Target, probable phospholipase A2 homolog 1 from Mesangiospermae: MPPRSPLLALVFLAAGVLSSATSPPPPPCSRSCAALNCDSVGIRYGKYCGVGWSGCDGEEPCDDLDACCRDHDHCVDKKGLMSVKCHEKFKNCMRKVKKAGKIGFSRKCPYEMAMATMTSGMDMAIMLSQLGTQKLEL

Starting minibinder, 63 residues: GLKLDYEIRFEGNKIYLKVFLRDEDSGKEPEALTYTFDEKEFPEQMPEFKRELKEAIKEFLSQ

Predicted starting complex, target first:
Amino acid sequence: MPPRSPLLALVFLAAGVLSSATSPPPPPCSRSCAALNCDSVGIRYGKYCGVGWSGCDGEEPCDDLDACCRDHDHCVDKKGLMSVKCHEKFKNCMRKVKKAGKIGFSRKCPYEMAMATMTSGMDMAIMLSQLGTQKLEL
Amino acid sequence: GLKLDYEIRFEGNKIYLKVFLRDEDSGKEPEALTYTFDEKEFPEQMPEFKRELKEAIKEFLSQ
């Protein structure tokens, strides 16, 4: 079973689960900087990056990439998983972090590997969002 | 109009995507489509997946 993601957590918000009288319990939040599955879309990076994972409220991001994930989590929480703007902002955030030339918290998951993985996931999320909101012609 | 939802599941080095299609304007049954990707080939598979999904959506809406 994959860990819950910012995307999956906010499918919970976008898929109409919020219209029911009962909500599932919140997923465990992270207080530790993880570096797992770095070359898979099942990646868990920092406190905020990963399917089914998010940092505990108020936790300081592990690095600038992790901060991008936190901001994406917040964006999707407000606007829903189908928000192309949230996904585009995340890609822009990663691009800026890469351009800054800093090194992330983890040698196991260097920025180049983690960012490539997350970009692939975001590209799919953007395409699905565009088709689901009918912003792409069939 | 069309409503699209999806679920992603990871198992080993495989990615399973389930896409749910619903037409709010008709009484037809919702449809579920399943796609499988290899985690290492995932970026290269996106152009063909996009084409296939578009065709599946067109077929669903034309029924």

The site is largely hydrophobic. The target presents M124, M127, L128, L131 and G132 on helical surface, flanked by loops carrying S40, V41, G42, V51, L81, M82 and the C-terminal E137 and L138. The binder meets it with its strands, one helix and a loop. All structures here are generated by modelling, and the effects on binding are predicted from them, with nothing measured. Each candidate is built on the baseline, the best design so far.

## Candidate 1: position 53

After L to V at position 53, predicted binding improves. In the binder's helix, L53 lies against target M127 and L131, while the shorter valine reaches only M127. Binder L17 also picks up target M124, so a smaller side chain may let its neighbours settle closer. V53 joins the baseline.

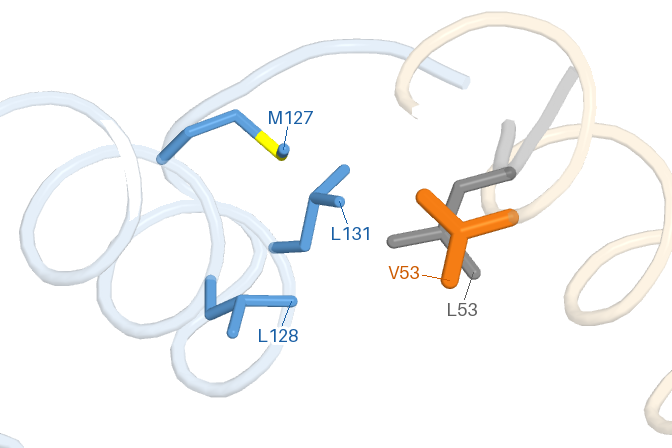
L to V at position 53 beside target M127, L128 and L131, with the old side chain gray, the new one orange and target residues blue. Each close-up shows one of several predicted models, with close polar atoms joined by dashes; the discussion ignores those that don't recur across predictions.

## Candidate 2: positions 4 and 15

With L to F at position 4 and I to L at position 15, predicted affinity falls sharply. On the first strand, F4 adds target L128 to the leucine's M82 and G132, while L15 on the second strand keeps target V41. The binder shifts, however, and its L17 and F49 lose target M124. The ring may be too bulky, though the mutations are not separated here.

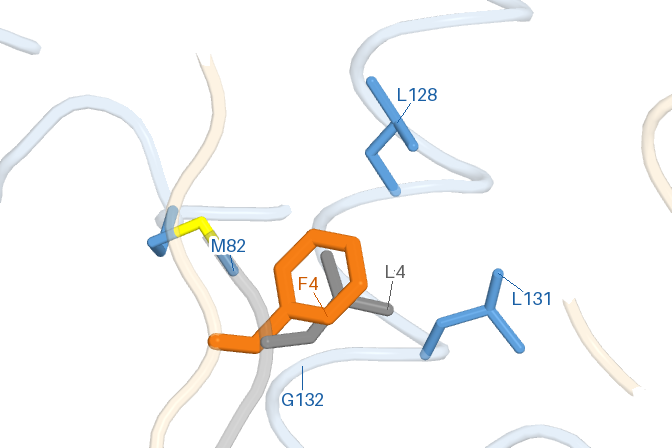
L to F at position 4, with target M82, L128, L131 and G132.

## Candidate 3: positions 1 and 10

Given G to N at position 1 and F to M at position 10, the binder is expected to hold more loosely. The terminal residue goes from grazing target Q134 to making no lasting contact. On the first strand, F10 spans target V41, G42 and V51, but methionine misses V51. A flat ring plausibly covers this patch better than a flexible chain.

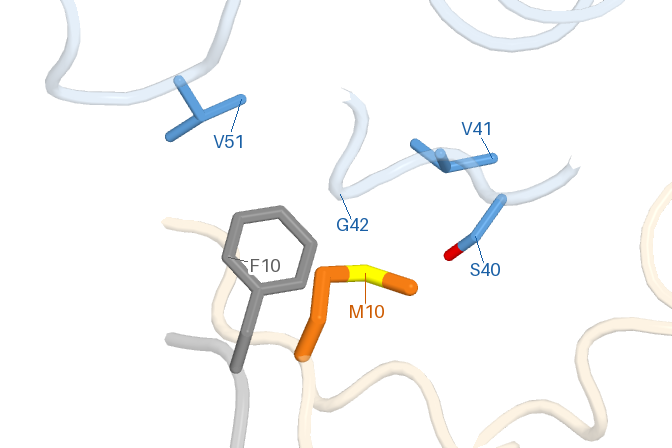
F to M at position 10, with target S40, V41, G42 and V51.

## Candidate 4: position 42

If the binder gets F to D at position 42, it is predicted to bind far worse. From the helix, F42 covers target V41, S120 and M124, and aspartate holds none of them. The pose moves, and binder I8 and L17 come off target M124. A charge is probably costly to bury against this greasy surface.

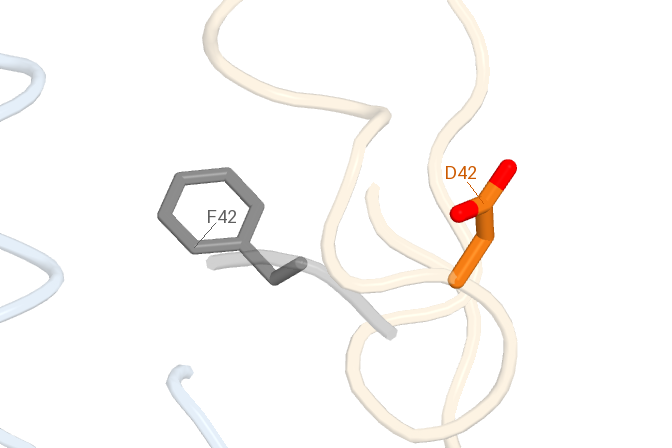
F to D at position 42, with the old binder overlaid on the new pose and no target residue near enough to draw.

## Candidate 5: positions 15 and 51

I to L at position 15 plus R to K at position 51 makes for a better predicted binder. L15 still rests on target V41, and the helix residue at 51 has no stable target contact either way. Nearby, binder I8 reaches target V51, and binder E39 trades packing on target S40 for a backbone hydrogen bond with V41. Both mutations carry forward. L15 being acceptable here points to F4 as the trouble in candidate 2.

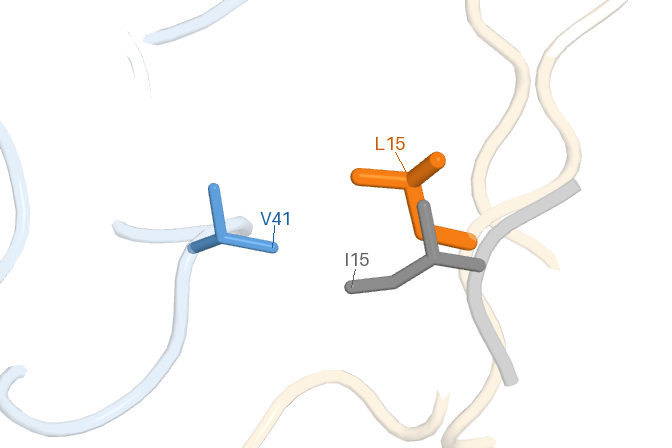
I to L at position 15, with target V41.

## Candidate 6: positions 39 and 43

The variant with E to N at position 39 and P to A at position 43 engages the target about as strongly as the baseline in the model. In the loop, N39 gives up the hydrogen bond to target S40 but keeps the backbone bond with V41. Helix position 43 only brushes target S120 either way. The S40 bond looks dispensable, and the baseline stands.

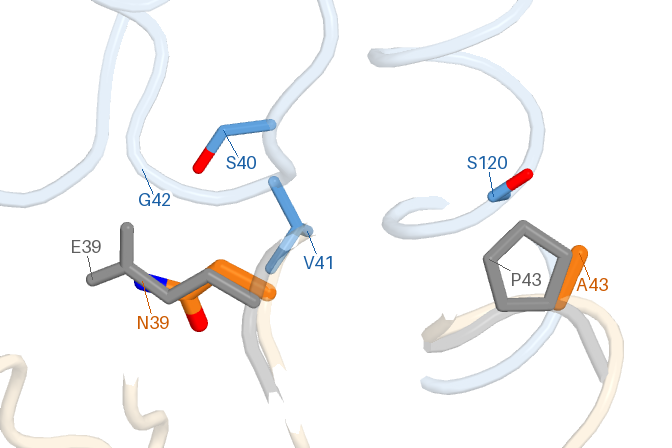
E to N at position 39 and P to A at position 43, with target S40, V41, G42 and S120.

## Candidate 7: position 4

Predicted binding after L to Y at position 4 is reduced. Tyrosine keeps target M82 and G132, adds L128 and L131, and hydrogen bonds to the L128 backbone. Binder Y6 gains hydrogen bonds too. The cost appears elsewhere: binder L15 and E39 lose packing and the backbone bond, respectively, at target V41, and binder L17 loses target L128. As with phenylalanine, a ring here seems to unsettle the wider fit.

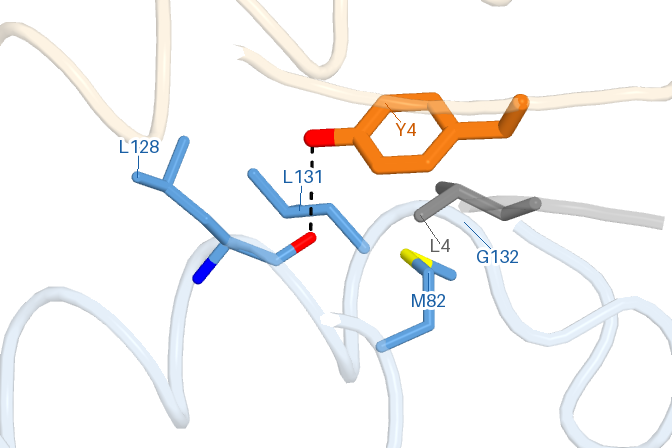
L to Y at position 4, with target M82, L128, L131 and G132.

## Candidate 8: position 17

Following L to F at position 17, computed affinity drops steeply. From the second strand, leucine touches target M124 and L128, whereas phenylalanine keeps only M124. Binder I8 loses target M124, and the backbone bond to target V41 breaks. The rigid ring probably cannot fit the space leucine fills.

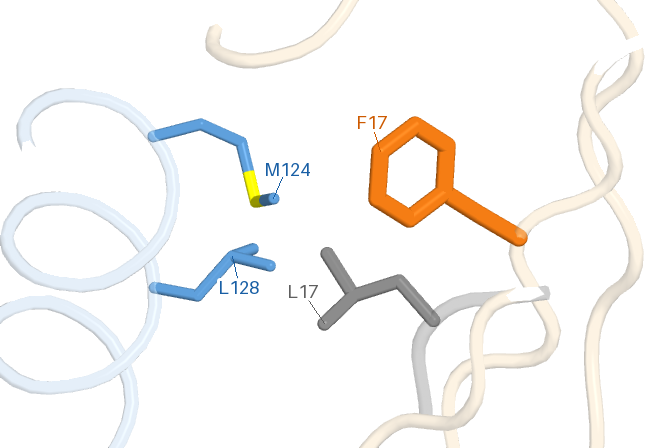
L to F at position 17, with target M124 and L128.

## Candidate 9: positions 39 and 54

With E to I at position 39 and K to T at position 54, the binder is predicted to grip much more loosely. I39 sits against target S40 and V41 but hydrogen bonds to neither. In the helix, threonine hardly reaches target L131, which the long lysine lies against. Either loss could be responsible.

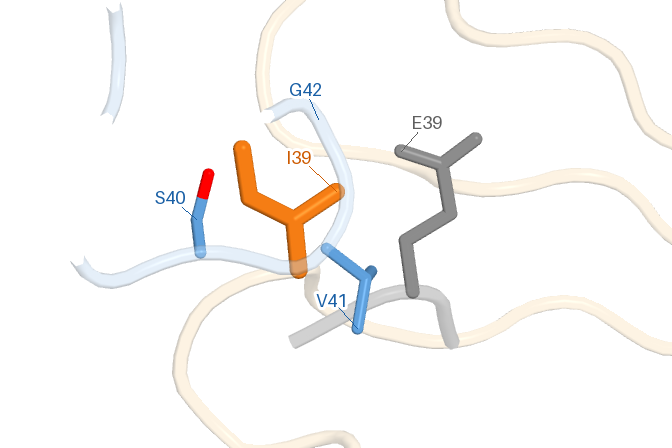
E to I at position 39, with target S40, V41 and G42.

## Candidate 10: positions 2, 39 and 42

Give the binder L to F at position 2, E to A at position 39 and F to V at position 42, and it is predicted to bind better. On the first strand, F2 settles on target Q134, where leucine only skims L131 and G132. A39 retains just the backbone bond with target V41. V42 releases target S120 but keeps V41 and M124, suggesting that a small hydrophobic residue suffices. Binder F37 and M46 gain target M124 and M127 respectively, while binder I8 and F49 lose contacts. All three mutations enter the baseline, with the credit unassigned.

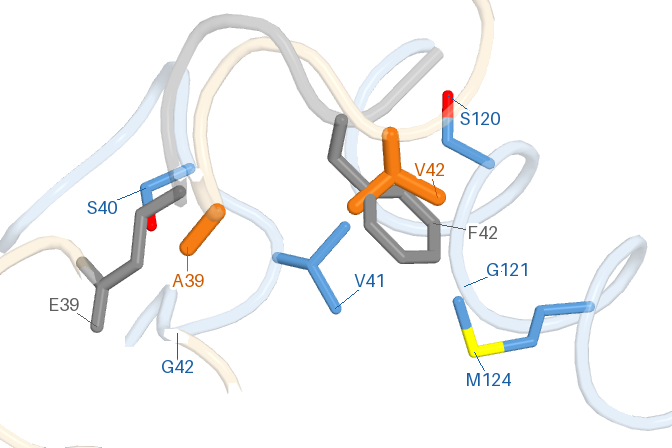
F to V at position 42 and E to A at position 39, with target S40, V41, G42, S120, G121 and M124.

## Candidate 11: positions 5, 10 and 40

Together, D to V at position 5, F to A at position 10 and K to H at position 40 make a much worse predicted binder. Strand position 5 remains marginal to target M82. A10 keeps target V51 but loses V41 and G42, and in the loop H40 swaps packing on target D39 and S40 for a backbone hydrogen bond to S40. The pose shifts, with removal of the ring a plausible cause.

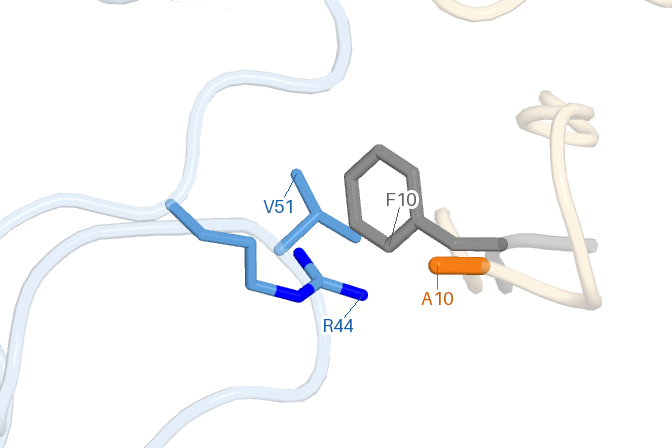
F to A at position 10, with target R44 and V51 and the old binder overlaid on the new pose.

## Candidate 12: position 39

The variant with A to Y at position 39 engages the target far less strongly in the model. Tyrosine leans on target S40, but the backbone bond with V41 is gone, and binder K40 comes away from target D39 and S40. As with isoleucine, hydrophobic bulk seems to keep the two backbones from pairing.

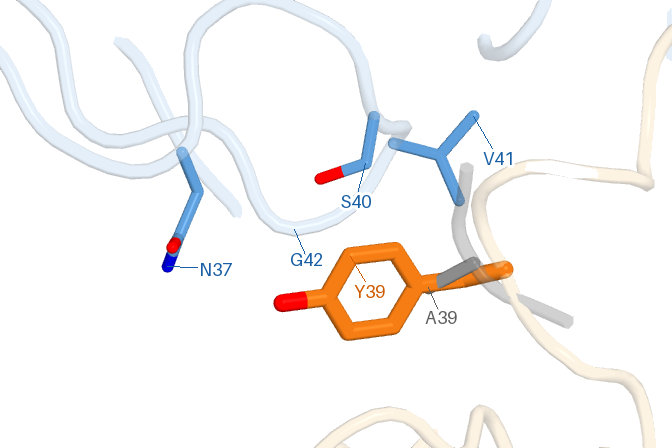
A to Y at position 39, with target N37, S40, V41 and G42 and the old binder overlaid on the new pose.

## Candidate 13: position 58

After K to Y at position 58, predicted binding weakens. Late in the helix, K58 both lies against target L138 and hydrogen bonds to its backbone. Tyrosine keeps only the packing, and binder I57 slips from target L131 and L138 to L136. Lysine's flexible, positive tip probably suits the target's C-terminus better.

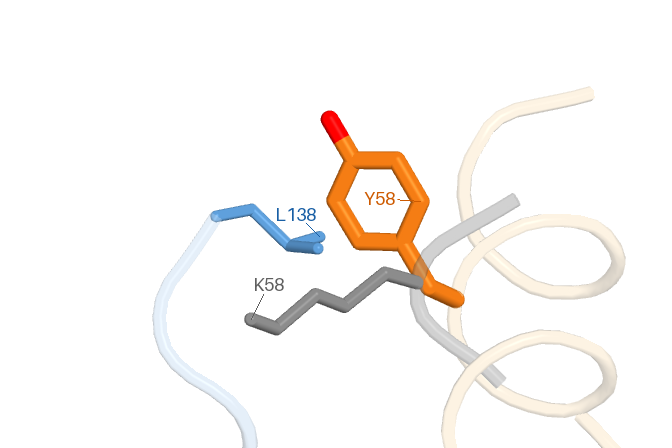
K to Y at position 58, with target L138.

## Candidate 14: positions 49 and 58

Predicted affinity following F to V at position 49 and K to G at position 58 decreases greatly. In the helix, F49 covers target M127 and L128, while valine scarcely reaches M127. G58 lets go of target L138 entirely, as does binder I57. Two anchors go at once, and glycine may also loosen the helix.

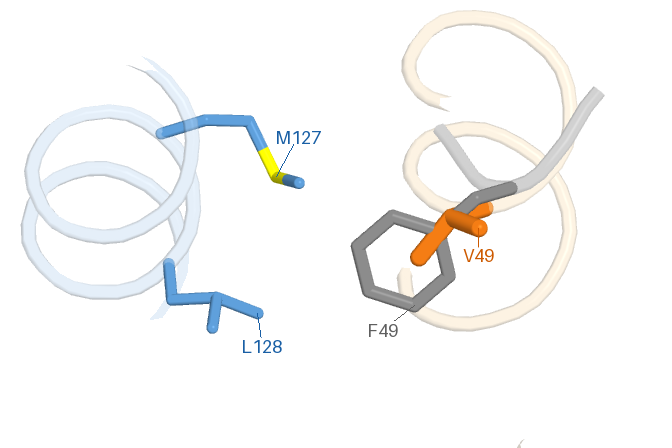
F to V at position 49, with target M127 and L128.

## Candidate 15: position 54

With K to E at position 54, the binder is expected to bind less tightly. In this baseline, K54 lies along target L131 and L138 and hydrogen bonds to the E137 backbone. Glutamate keeps only L131. It cannot donate that bond, and its charge may be repelled by the target's acidic tail.

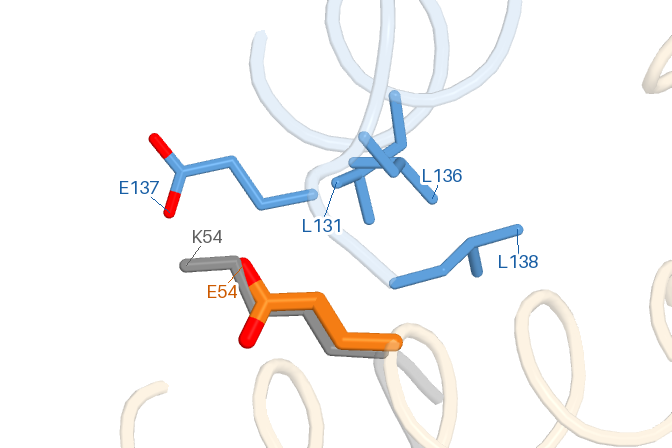
K to E at position 54, with target L131, L136, E137 and L138.

## Candidate 16: position 8

If the binder gets I to M at position 8, it is expected to bind about the same. From the first strand, methionine makes real contact with target V51 and M124, which isoleucine now only grazes. Binder L15 meanwhile moves from target V41 to M124, so the changes may cancel. The baseline keeps I8.

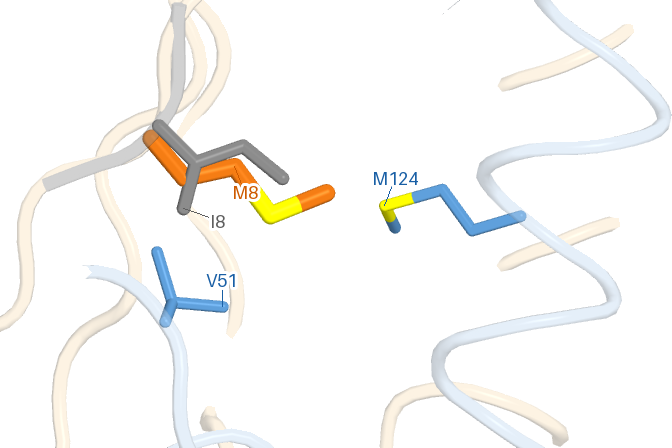
I to M at position 8, with target V51 and M124.

## Candidate 17: positions 2 and 10

F to L at position 2 with F to Y at position 10 makes for a worse predicted binder. L2 only brushes target L131, G132 and Q134. Y10 keeps target G42 but loses V41 and V51, perhaps because its hydroxyl sits poorly among the valines. Either mutation could contribute.

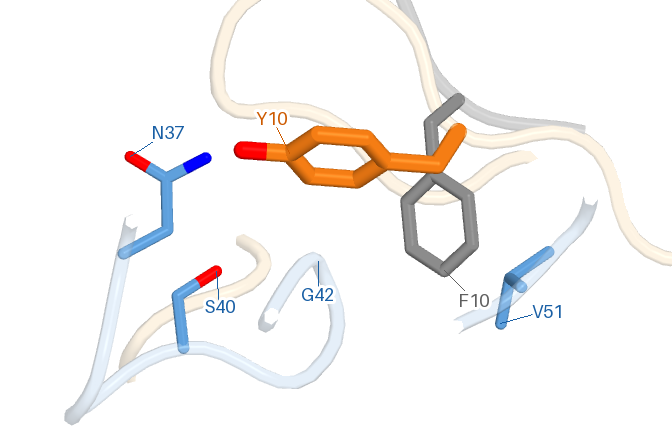
F to Y at position 10, with target N37, S40, G42 and V51 and the old binder overlaid on the new pose.

## Candidate 18: positions 8, 10 and 37

The variant with I to F at position 8, F to W at position 10 and F to I at position 37 engages the target much less strongly in the model. F8 reaches target V51, and W10 keeps target V41, G42 and V51. On the third strand, I37 nearly loses target M124. These modest contact changes do not explain so large a drop, though two enlarged neighbours may crowd each other.

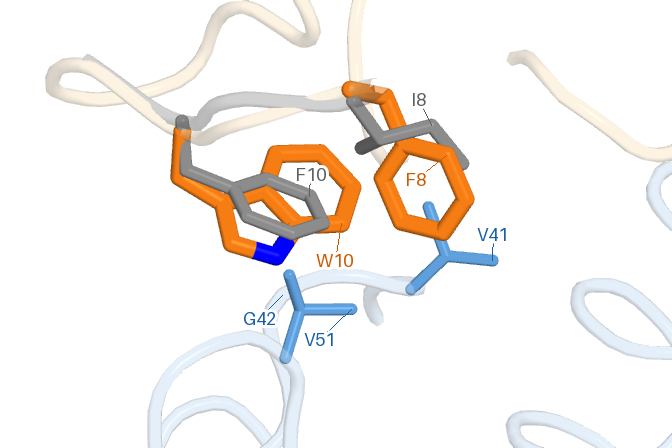
F to W at position 10 and I to F at position 8, with target V41, G42 and V51 and the old binder overlaid on the new pose.

## Candidate 19: positions 42, 46 and 58

After V to F at position 42, M to F at position 46 and K to E at position 58, predicted binding is reduced. Both helix rings keep their existing contacts, with F42 adding target S120 and F46 adding target D123. However, E58 and binder I57 lose target L138, and binder F37 loses target M124. The result fits a preference for lysine at 58, without isolating it.

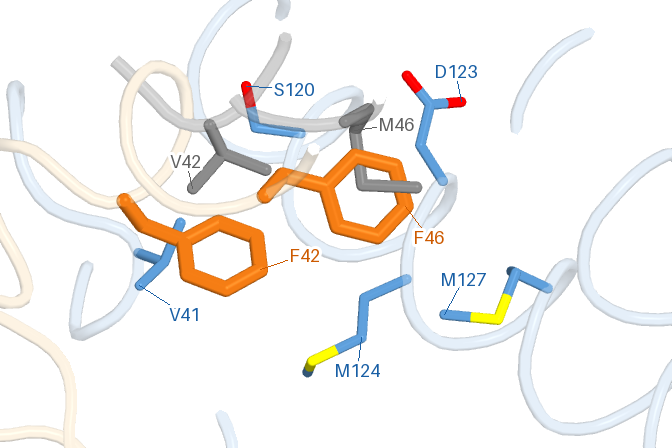
V to F at position 42 and M to F at position 46, with target V41, S120, D123, M124 and M127.

## The best design and what the target wants

Candidate 10 is the best overall: GFKLDYEIRFEGNKLYLKVFLRDEDSGKEPEALTYTFDAKEVPEQMPEFKKEVKEAIKEFLSQ

It carries F2, L15, A39, V42, K51 and V53. Its predicted binding is far better than the starting design's, and its interface is modelled with confidence.

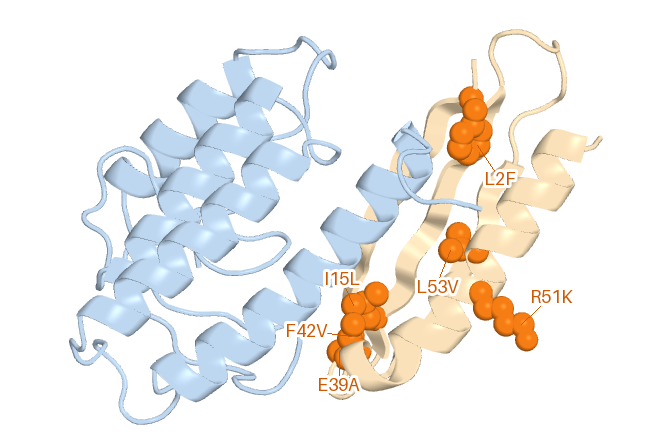
The final complex, with the target pale blue, the binder pale orange and side chains that differ from the start as orange spheres.

The predictions favor a closely fitted hydrophobic face. Binder L17, F37, V42, M46 and F49 cover target M124, M127 and L128, while binder L4 and Y6 meet the region around target M82. Leucine is preferred to the rings tried at 4 and 17, valine to leucine at 53, and aspartate at 42 is best avoided.

At the target's V41, G42 and V51 patch, the predictions favor phenylalanine at binder position 10, although every replacement came with other mutations. Position 8 accepts isoleucine or methionine. Position 39 should preserve the backbone bond with target V41, as alanine, asparagine and glutamate can, and avoid hydrophobic bulk.

At the target's tail, they favor lysines at binder positions 54 and 58, bonding to the E137 and L138 backbones, with binder I57 packed against target L131 and L138. They argue against acidic residues there, and against larger side chains that gain local contacts while displacing others.